# Side-chain requirements of a minibinder against an Alphabaculovirus XE-like protein

The starting design is a 63-residue minibinder that lays its second and third helices against a largely helical surface of the XE-like protein from Alphabaculovirus. All structures and binding effects described here are computed, and none has been measured.

Target sequence: MLEMATSNRLLHRGPTSKVLALSVFKKINQRVFDGRLKNVSIIWTTYINIRSSGRTVYNHRTKQCYILLSVRLLNNNQYGCLFGKIIHEMCHAAVYVINKRYRKNHGKPWIKWMQRVYKQNPRARYV

Starting design: MKEIKRLLEELREEAKKNPHLVPAYEVTYSRVMKGLSDDPDIQKEIIDWLKSLVPRFKLLNGF

Structure prediction before any mutation:
Amino acid sequence: MLEMATSNRLLHRGPTSKVLALSVFKKINQRVFDGRLKNVSIIWTTYINIRSSGRTVYNHRTKQCYILLSVRLLNNNQYGCLFGKIIHEMCHAAVYVINKRYRKNHGKPWIKWMQRVYKQNPRARYV
Amino acid sequence: MKEIKRLLEELREEAKKNPHLVPAYEVTYSRVMKGLSDDPDIQKEIIDWLKSLVPRFKLLNGF
């Protein structure tokens, strides 16, 4: 039981991290994707596999796209990892929702979206 | 306490530049106020957290 009854977690950074992730998504969607990432939602999940902290899933039936982020991103001072992971997954979402390409890989469309993000703000690469 | 106020003001100034950051600022402010303490270790933890957050607000404002 990892309750917040102990004073070790008086300052819960998770809520700020969740809201910040939405801020990042909304701003980058506006500035880089022209607001075209519609029907894309962020879902926070517990991962058992420590090698993966994010994944993008597209449901063909509902046309909904989900960016899955590990809850481990919420409770540390690794906001750079949070930004980088959101950008990475947003580019996958763009391939599904904008390009209508349904292969999960780092192919040419994904690379072009990544390049566009970092052209808008080159400093984002160094987070 | 003075450093915490300074850092919160710095975050507020960044959120003025980017309305998408306003909710993140407001949640952060609320959490800081709830956790305020005379305990130096708690104050240090809040300061370190806010110092890690300021560059991220600035980074997003670069888009």
């Amino acid at each position: 039981m990892l309750e917040m009854a102990t004073s070790n977690r008086l300052l819960h950074r998770g809520p700020t991290s969740k809201v910040l992730a939405l801020s990042v998504f909304k701003k980058i969607n506006q500035r880089v994707f022209d607001g075209r990432l519609k029907n894309v939602s962020i879902i926070w999940t517990t991962y058992i596999n420590i090698r993966s902290s994010g994944r993008t899933v597209y449901n063909h039936r509902t046309k909904q796209c989900y960016i899955l982020l590990s809850v481990r991103l919420l409770n540390n001072n690794q906001y750079g990892c949070l930004f980088g992971k959101i950008i990475h997954e947003m580019c996958h979402a763009a391939v599904y929702v904008i390009n209508k390409r349904y292969r999960k890989n780092h192919g040419k469309p994904w690379i072009k979206w990544m390049q566009r993000v970092y052209k808008q703000n080159p400093r984002a690469r160094y987070v | 306490m003075k450093e915490i106020k300074r850092l919160l003001e710095e975050l507020r100034e960044e959120a003025k530049k980017n309305p998408h950051l306003v909710p993140a600022y407001e949640v952060t402010y609320s959490r800081v106020m709830k956790g305020l303490s005379d305990d130096p270790d708690i104050q240090k933890e809040i300061i370190d957290w806010l110092k890690s957050l300021v560059p991220r607000f600035k980074l997003l404002n670069g888009f």

On binder helix 2, H20 lies against target K26 and K27 and hydrogen-bonds to target S23 and Q30, while V27, T28 and R31 cover target P15 and T16. On helix 3, W49, L53 and R56 gather around target Y79, and L59 and L60 reach target F83. The binder's terminal F63 lodges among target I28, V32, V117 and their neighbours. Each variant is built from, and compared with, the best design so far, called the incumbent. Substitutions always refer to the binder.

## 1. L21R and E45G

In this binder, L21R with E45G is predicted to reduce binding sharply. L21 on helix 2 only grazes target L20 and S23, and E45 on helix 3 grazes target N8 and R13, yet the variant cannot be placed reliably. Such light contacts do not explain the loss, although glycine may destabilise helix 3.

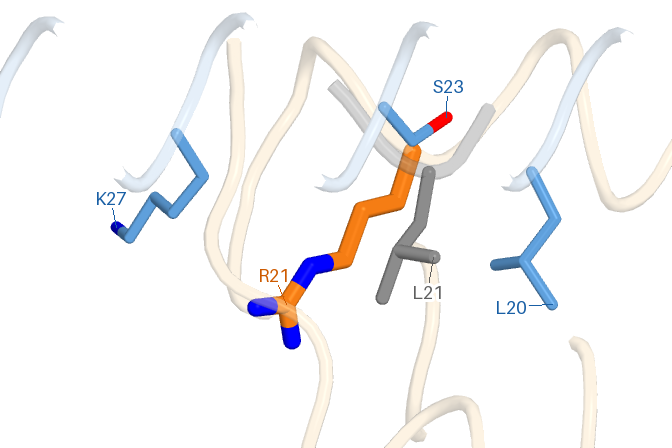
L21R overlaid on the incumbent's pose near target L20, S23 and K27, with the old side chain gray, the new one orange and target residues blue. The close-ups each come from a single predicted structure, whose polar contacts are dashed; the text counts only contacts that most of the models share.

## 2. A24G

The model indicates that A24G weakens the interface. Alanine on helix 2 lightly contacts target T16, V19, L20 and S23. Glycine no longer reaches that serine, and binder N18 loses its packing against target K27. The methyl group probably both fills space and steadies the helix.

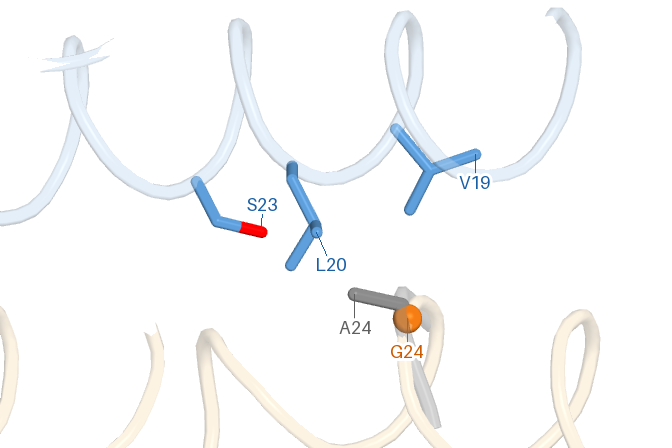
A24G beside target V19, L20 and S23.

## 3. G62A

With G62A in place, the binder roughly matches the incumbent in predicted binding. Either residue, at the end of helix 3, merely brushes target Q120 and N121, and binder F63 gives up target A124 at no evident cost. The starting design remains the incumbent.

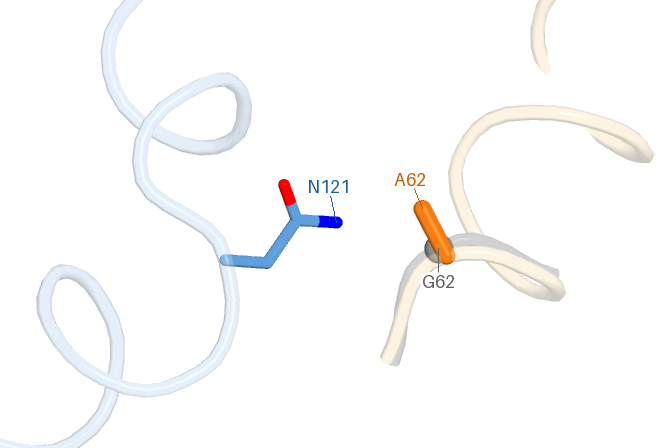
G62A beside target N121.

## 4. L59F

Taken on its own, L59F appears to favor binding in the model. Phenylalanine on helix 3 keeps leucine's packing against target F83, R123 and V127 and the backbone hydrogen bond to target N121, and adds target I87 and A124. The ring seems to fill this largely hydrophobic pocket better, outweighing the contacts that binder L60 and F63 lose with target F83 and A124, respectively. L59F is carried forward.

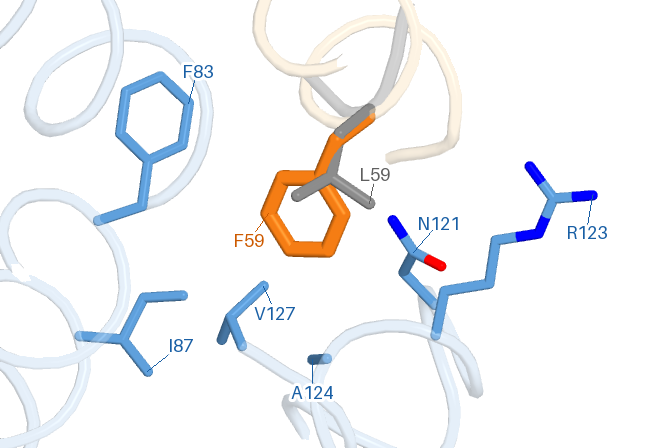
L59F among target F83, I87, N121, R123, A124 and V127.

## 5. V27T and L53F

Incorporating V27T and L53F is expected to reduce affinity greatly. Both positions retain target T16, but threonine on helix 2 loses target P15, and phenylalanine on helix 3 trades target Y79 for L20. Either loss of nonpolar packing could be responsible.

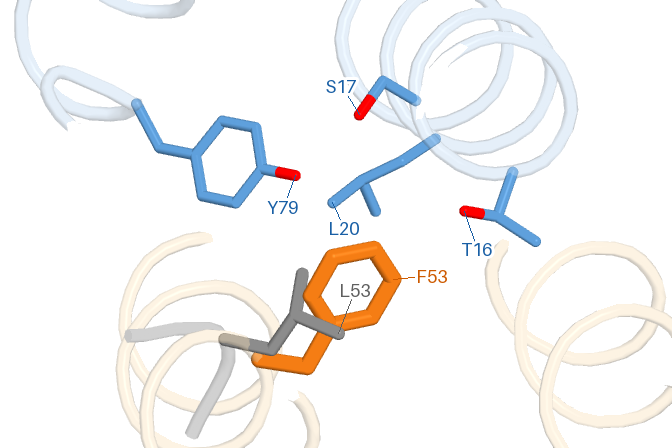
L53F near target T16, L20 and Y79.

## 6. W49Q, F57V, L60F and F63Q

In this binder, W49Q, F57V, L60F and F63Q together severely reduce predicted binding, leaving no dependable pose. In the incumbent, W49 rests on target L11, R13 and T16 and hydrogen-bonds to target Y79. F57 meets target L20, L60 meets target S23, V24 and K27, and F63 occupies its partly hydrophobic site. Replacing two well-packed aromatics with glutamine is a plausible cause, though untested separately.

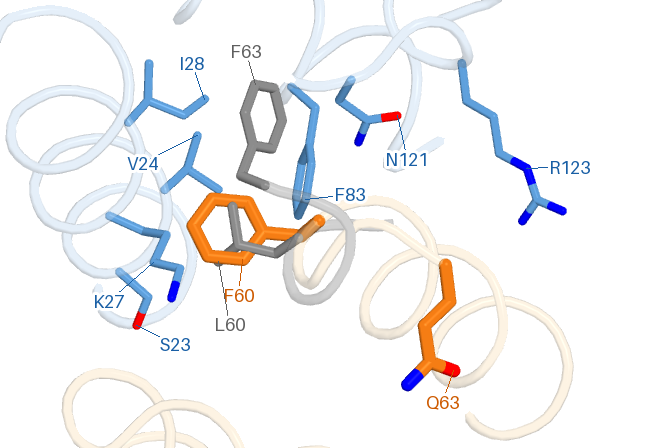
F63Q and L60F overlaid on the incumbent's pose near target V24, K27, I28 and N121.

## 7. L21Y, P23Q, R31Y and F59Y

According to the model, combining L21Y, P23Q, R31Y and F59Y greatly weakens the interface, and no credible complex emerges. The three helix 2 residues make only glancing contacts in the incumbent, whereas F59 is enclosed beside target F83 and I87. Burying a hydroxyl there may be costly, but the other substitutions could equally account for the result.

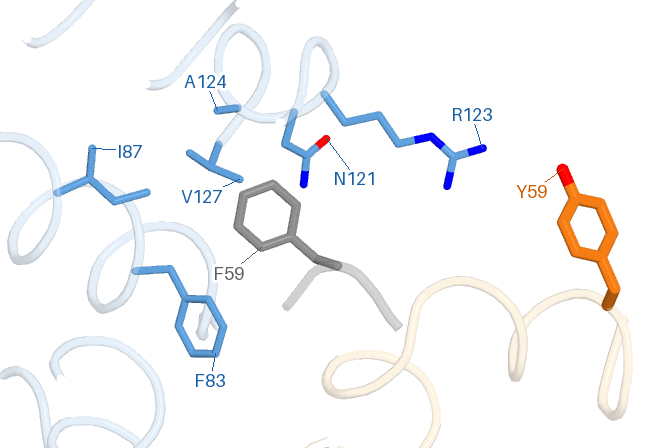
F59Y overlaid on the incumbent's pose among target F83, I87, A124 and V127.

## 8. A24E and T28N

With A24E and T28N in place, the binder is predicted to fall far below the incumbent. Beforehand, A24 sits against target L20 and T28 skims target T16; afterwards, the binder's placement is uncertain. A carboxylate probably suits this leucine-facing position poorly, though T28N may contribute.

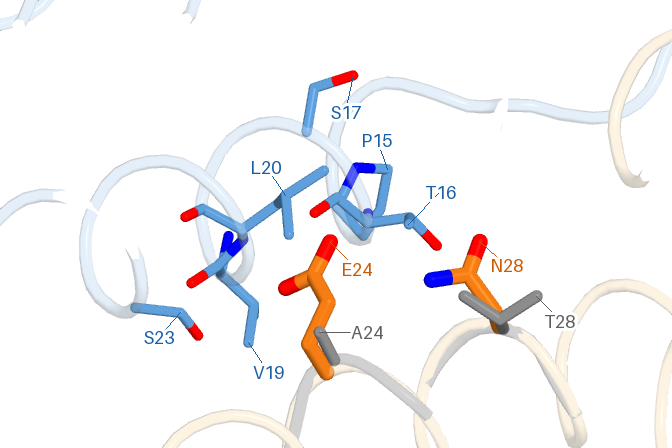
A24E and T28N overlaid on the incumbent's pose near target T16, V19 and L20.

## 9. A24N and E45D

Taken as a pair, A24N and E45D appear to disfavor binding strongly, and the model finds no reliable arrangement. Asparagine brings a polar amide to where alanine meets target L20. Aspartate shortens a side chain that forms a salt bridge with target R9 in the incumbent. Both are also poorer helix formers, so several causes are possible.

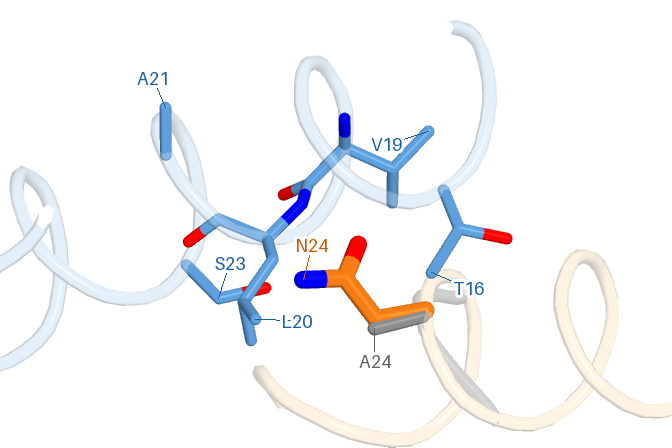
A24N overlaid on the incumbent's pose near target T16, V19, L20 and S23.

## 10. R31Y

Incorporating R31Y is predicted to reduce affinity drastically. Binder R31 makes only slight contact with target L11, H12 and T16, yet tyrosine here leaves no trustworthy pose. The contacts do not explain this; the site may need arginine's flexibility or charge. This substitution could by itself account for variant 7.

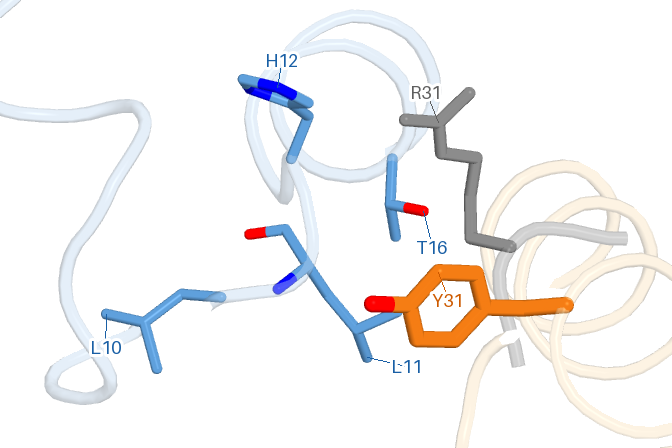
R31Y overlaid on the incumbent's pose near target L10, L11, H12 and T16.

## 11. F59H

In this binder, F59H sharply reduces computed binding, and the complex is no longer well defined. Histidine is aromatic, but smaller and more polar than phenylalanine. Since leucine is also accepted here, the pocket lined by target F83, I87, A124 and V127 seems to require hydrophobic bulk more than a ring as such.

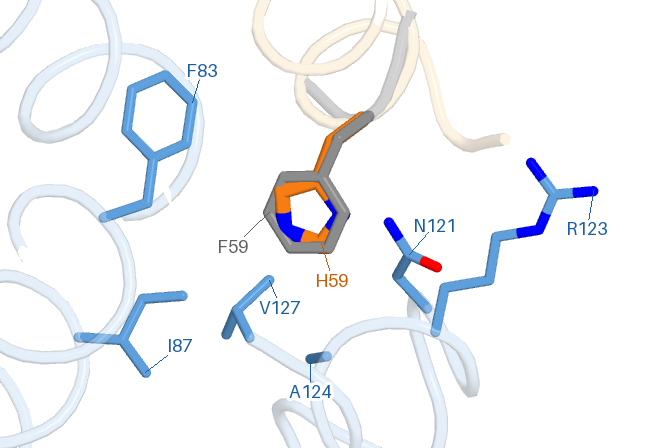
F59H overlaid on the incumbent's pose among target F83, I87, A124 and V127.

## 12. A24V, I42L, L60Q and G62R

The model suggests that A24V, I42L, L60Q and G62R together weaken the interface severely, with no convincing pose remaining. I42 and G62 are peripheral in the incumbent, while A24 contacts target L20 and L60 lies across target S23, V24 and K27. A polar glutamine at the packed position 60 is a reasonable suspect, but the effects cannot be separated.

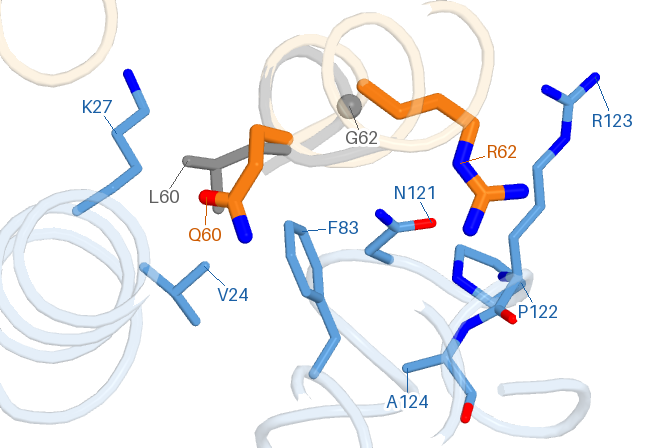
L60Q and G62R overlaid on the incumbent's pose near target V24, K27, F83 and N121.

## 13. S52A and R56A

With S52A and R56A in place, the binder is predicted to outperform the incumbent. A52 settles against target N77 and Y79, which serine only brushes, and A56 preserves arginine's packing with target Y79 and F83. Small, helix-favoring side chains may let helix 3 fit this aromatic surface more closely. Both are carried forward, with their individual shares unknown.

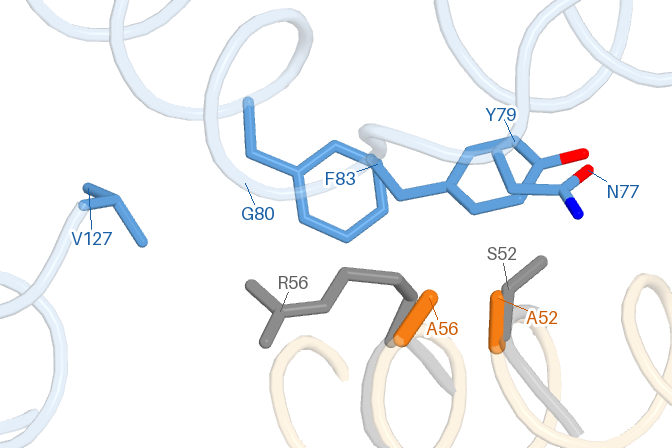
S52A and R56A beside target N77, Y79 and F83.

## 14. E45I and A56F

Taken together, E45I and A56F appear strongly unfavorable to modelled binding. E45, which now pairs with target R13, gives up that salt bridge for a faint isoleucine contact with target L11. F56 adds target G80 to Y79 and F83. Binder F59 gains packing with target N121, but F63 loses its backbone hydrogen bond to target Q120. The lost charge pair, crowding at position 56, or both may be responsible.

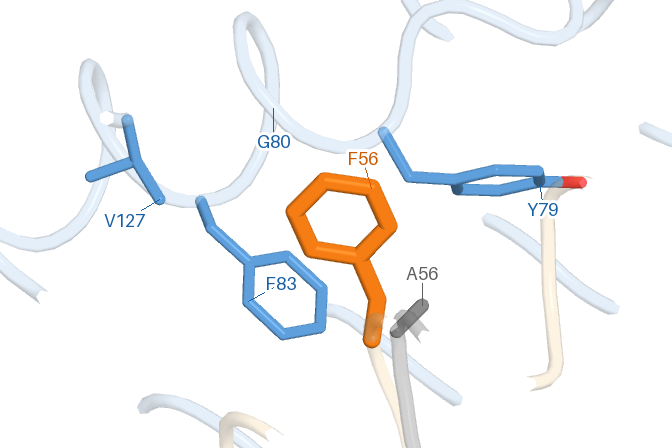
A56F beside target Y79, G80 and F83.

## 15. H20F

Incorporating H20F is expected to leave affinity essentially unchanged. Phenylalanine keeps the backbone hydrogen bond to target S23 and the packing along target S23, K26 and K27. It exchanges the hydrogen bond to target Q30 for packing, apparently an even trade, while binder E45 gains contact with target L10. The incumbent stands.

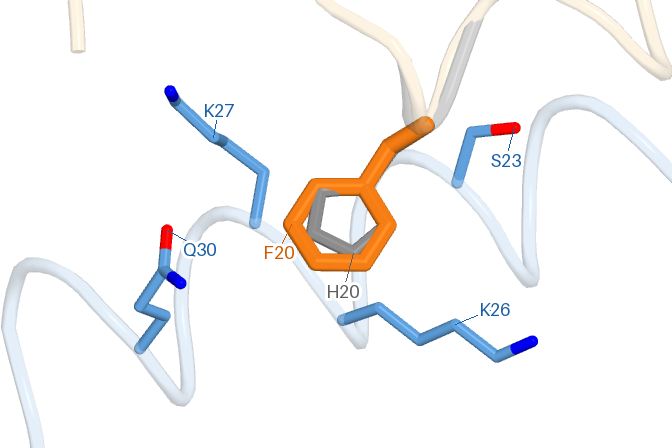
H20F beside target S23, K26, K27 and Q30.

## 16. N18E, H20E, T28N and F57W

In this binder, N18E, H20E, T28N and F57W greatly reduce predicted binding. E18, in the loop before helix 2, forms a salt bridge with target K27, E20 forms one with target K26, and W57 retains target L20. However, T28N removes a hydrogen bond to target T16, although binder R31 supplies another. A24 also loses target L20, and V27 loses target P15 and T16. The new charge pairs apparently cannot compensate for poorer packing along helix 2.

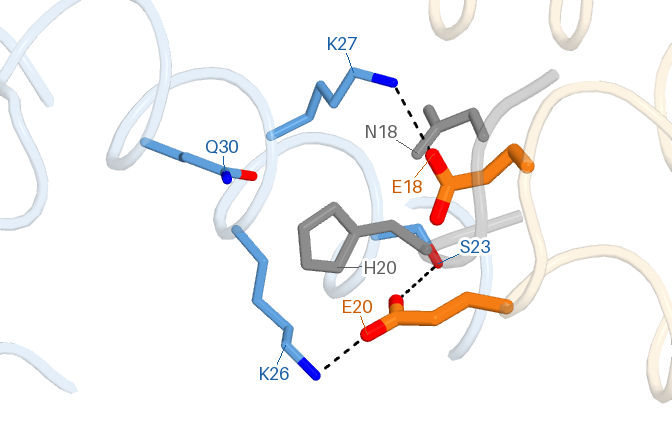
H20E and N18E near target S23, K26, K27 and Q30.

## 17. H20F, A24V, G35S and G62A

The model indicates that H20F, A24V, G35S and G62A together strengthen the interface. Binder V24 packs against target V19 as well as L20, and S35 on helix 2 newly grazes target L10 and L11, although F57 loses target L20. F20 and A62 behave as in their earlier, neutral single variants. Better hydrophobic filling by valine is thus a plausible explanation, but no variant isolates it. All four substitutions are carried forward.

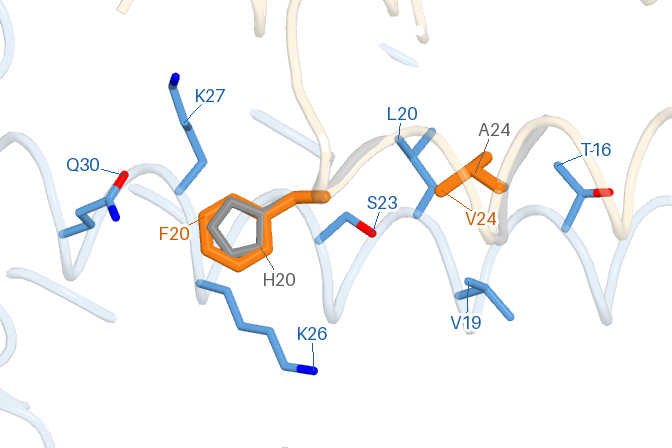
H20F and A24V near target V19, L20, S23, K26, K27 and Q30.

## 18. P23F and A56F

With P23F and A56F in place, the binder is predicted to underperform the incumbent. F23 on helix 2 turns proline's light touch on target V19 into packing, and F56 again reaches target G80. Binder L60 gains target F83, while F59 gains packing with target N121 but loses target I87. Bulk at position 56 may shift F59 within its pocket, although A56F is never tested alone.

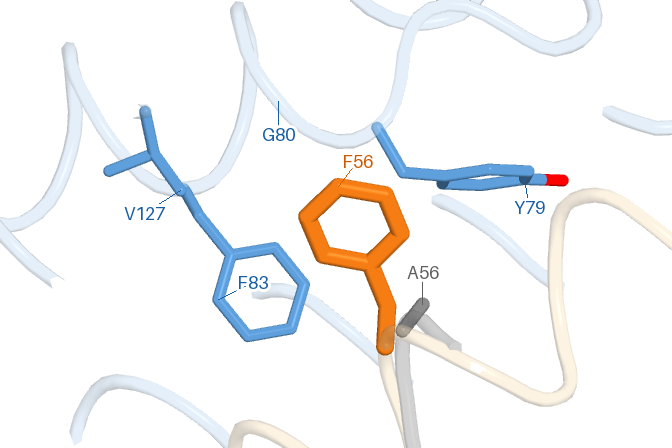
A56F near target Y79, G80, F83 and V127.

## The final design and what the target favors

The best design is variant 17, which carries H20F, A24V, G35S, S52A, R56A, L59F and G62A. It is predicted to bind far better than the starting design, through a confidently modelled interface.

Final design: MKEIKRLLEELREEAKKNPFLVPVYEVTYSRVMKSLSDDPDIQKEIIDWLKALVPAFKFLNAF

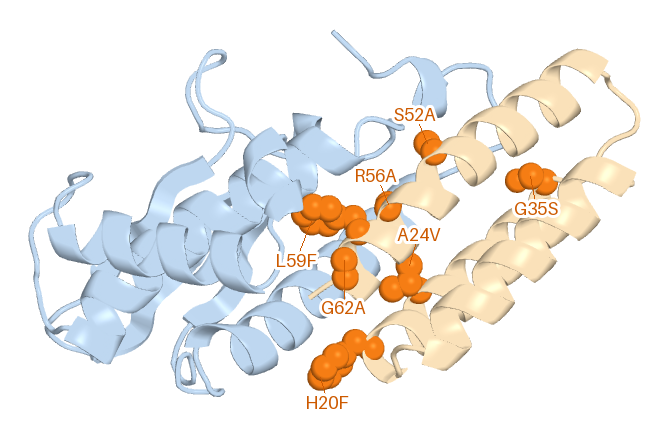
The final complex, with the target pale blue, the binder pale orange and side chains that differ from the start as orange spheres.

The predictions favor a hydrophobic face on helix 3 that mixes large and small side chains. Phenylalanine at binder position 59, filling the pocket at target F83 and I87, is the clearest single gain. W49, L53, L60 and the terminal F63 provide much of the remaining packing, though they are altered only in combinations. Alanines at 52 and 56 suit the surface around target Y79.

On helix 2, the predictions favor compact nonpolar residues at 24 and 27, threonine at 28 to hydrogen-bond with target T16, and arginine over tyrosine at 31. Position 20 accepts histidine or phenylalanine. They disfavor glycine at 24 and histidine at 59. Less directly, the combined variants argue against polar residues at 24, 49, 60 and 63, phenylalanine at 56, replacing E45, and gaining salt bridges at the expense of close packing.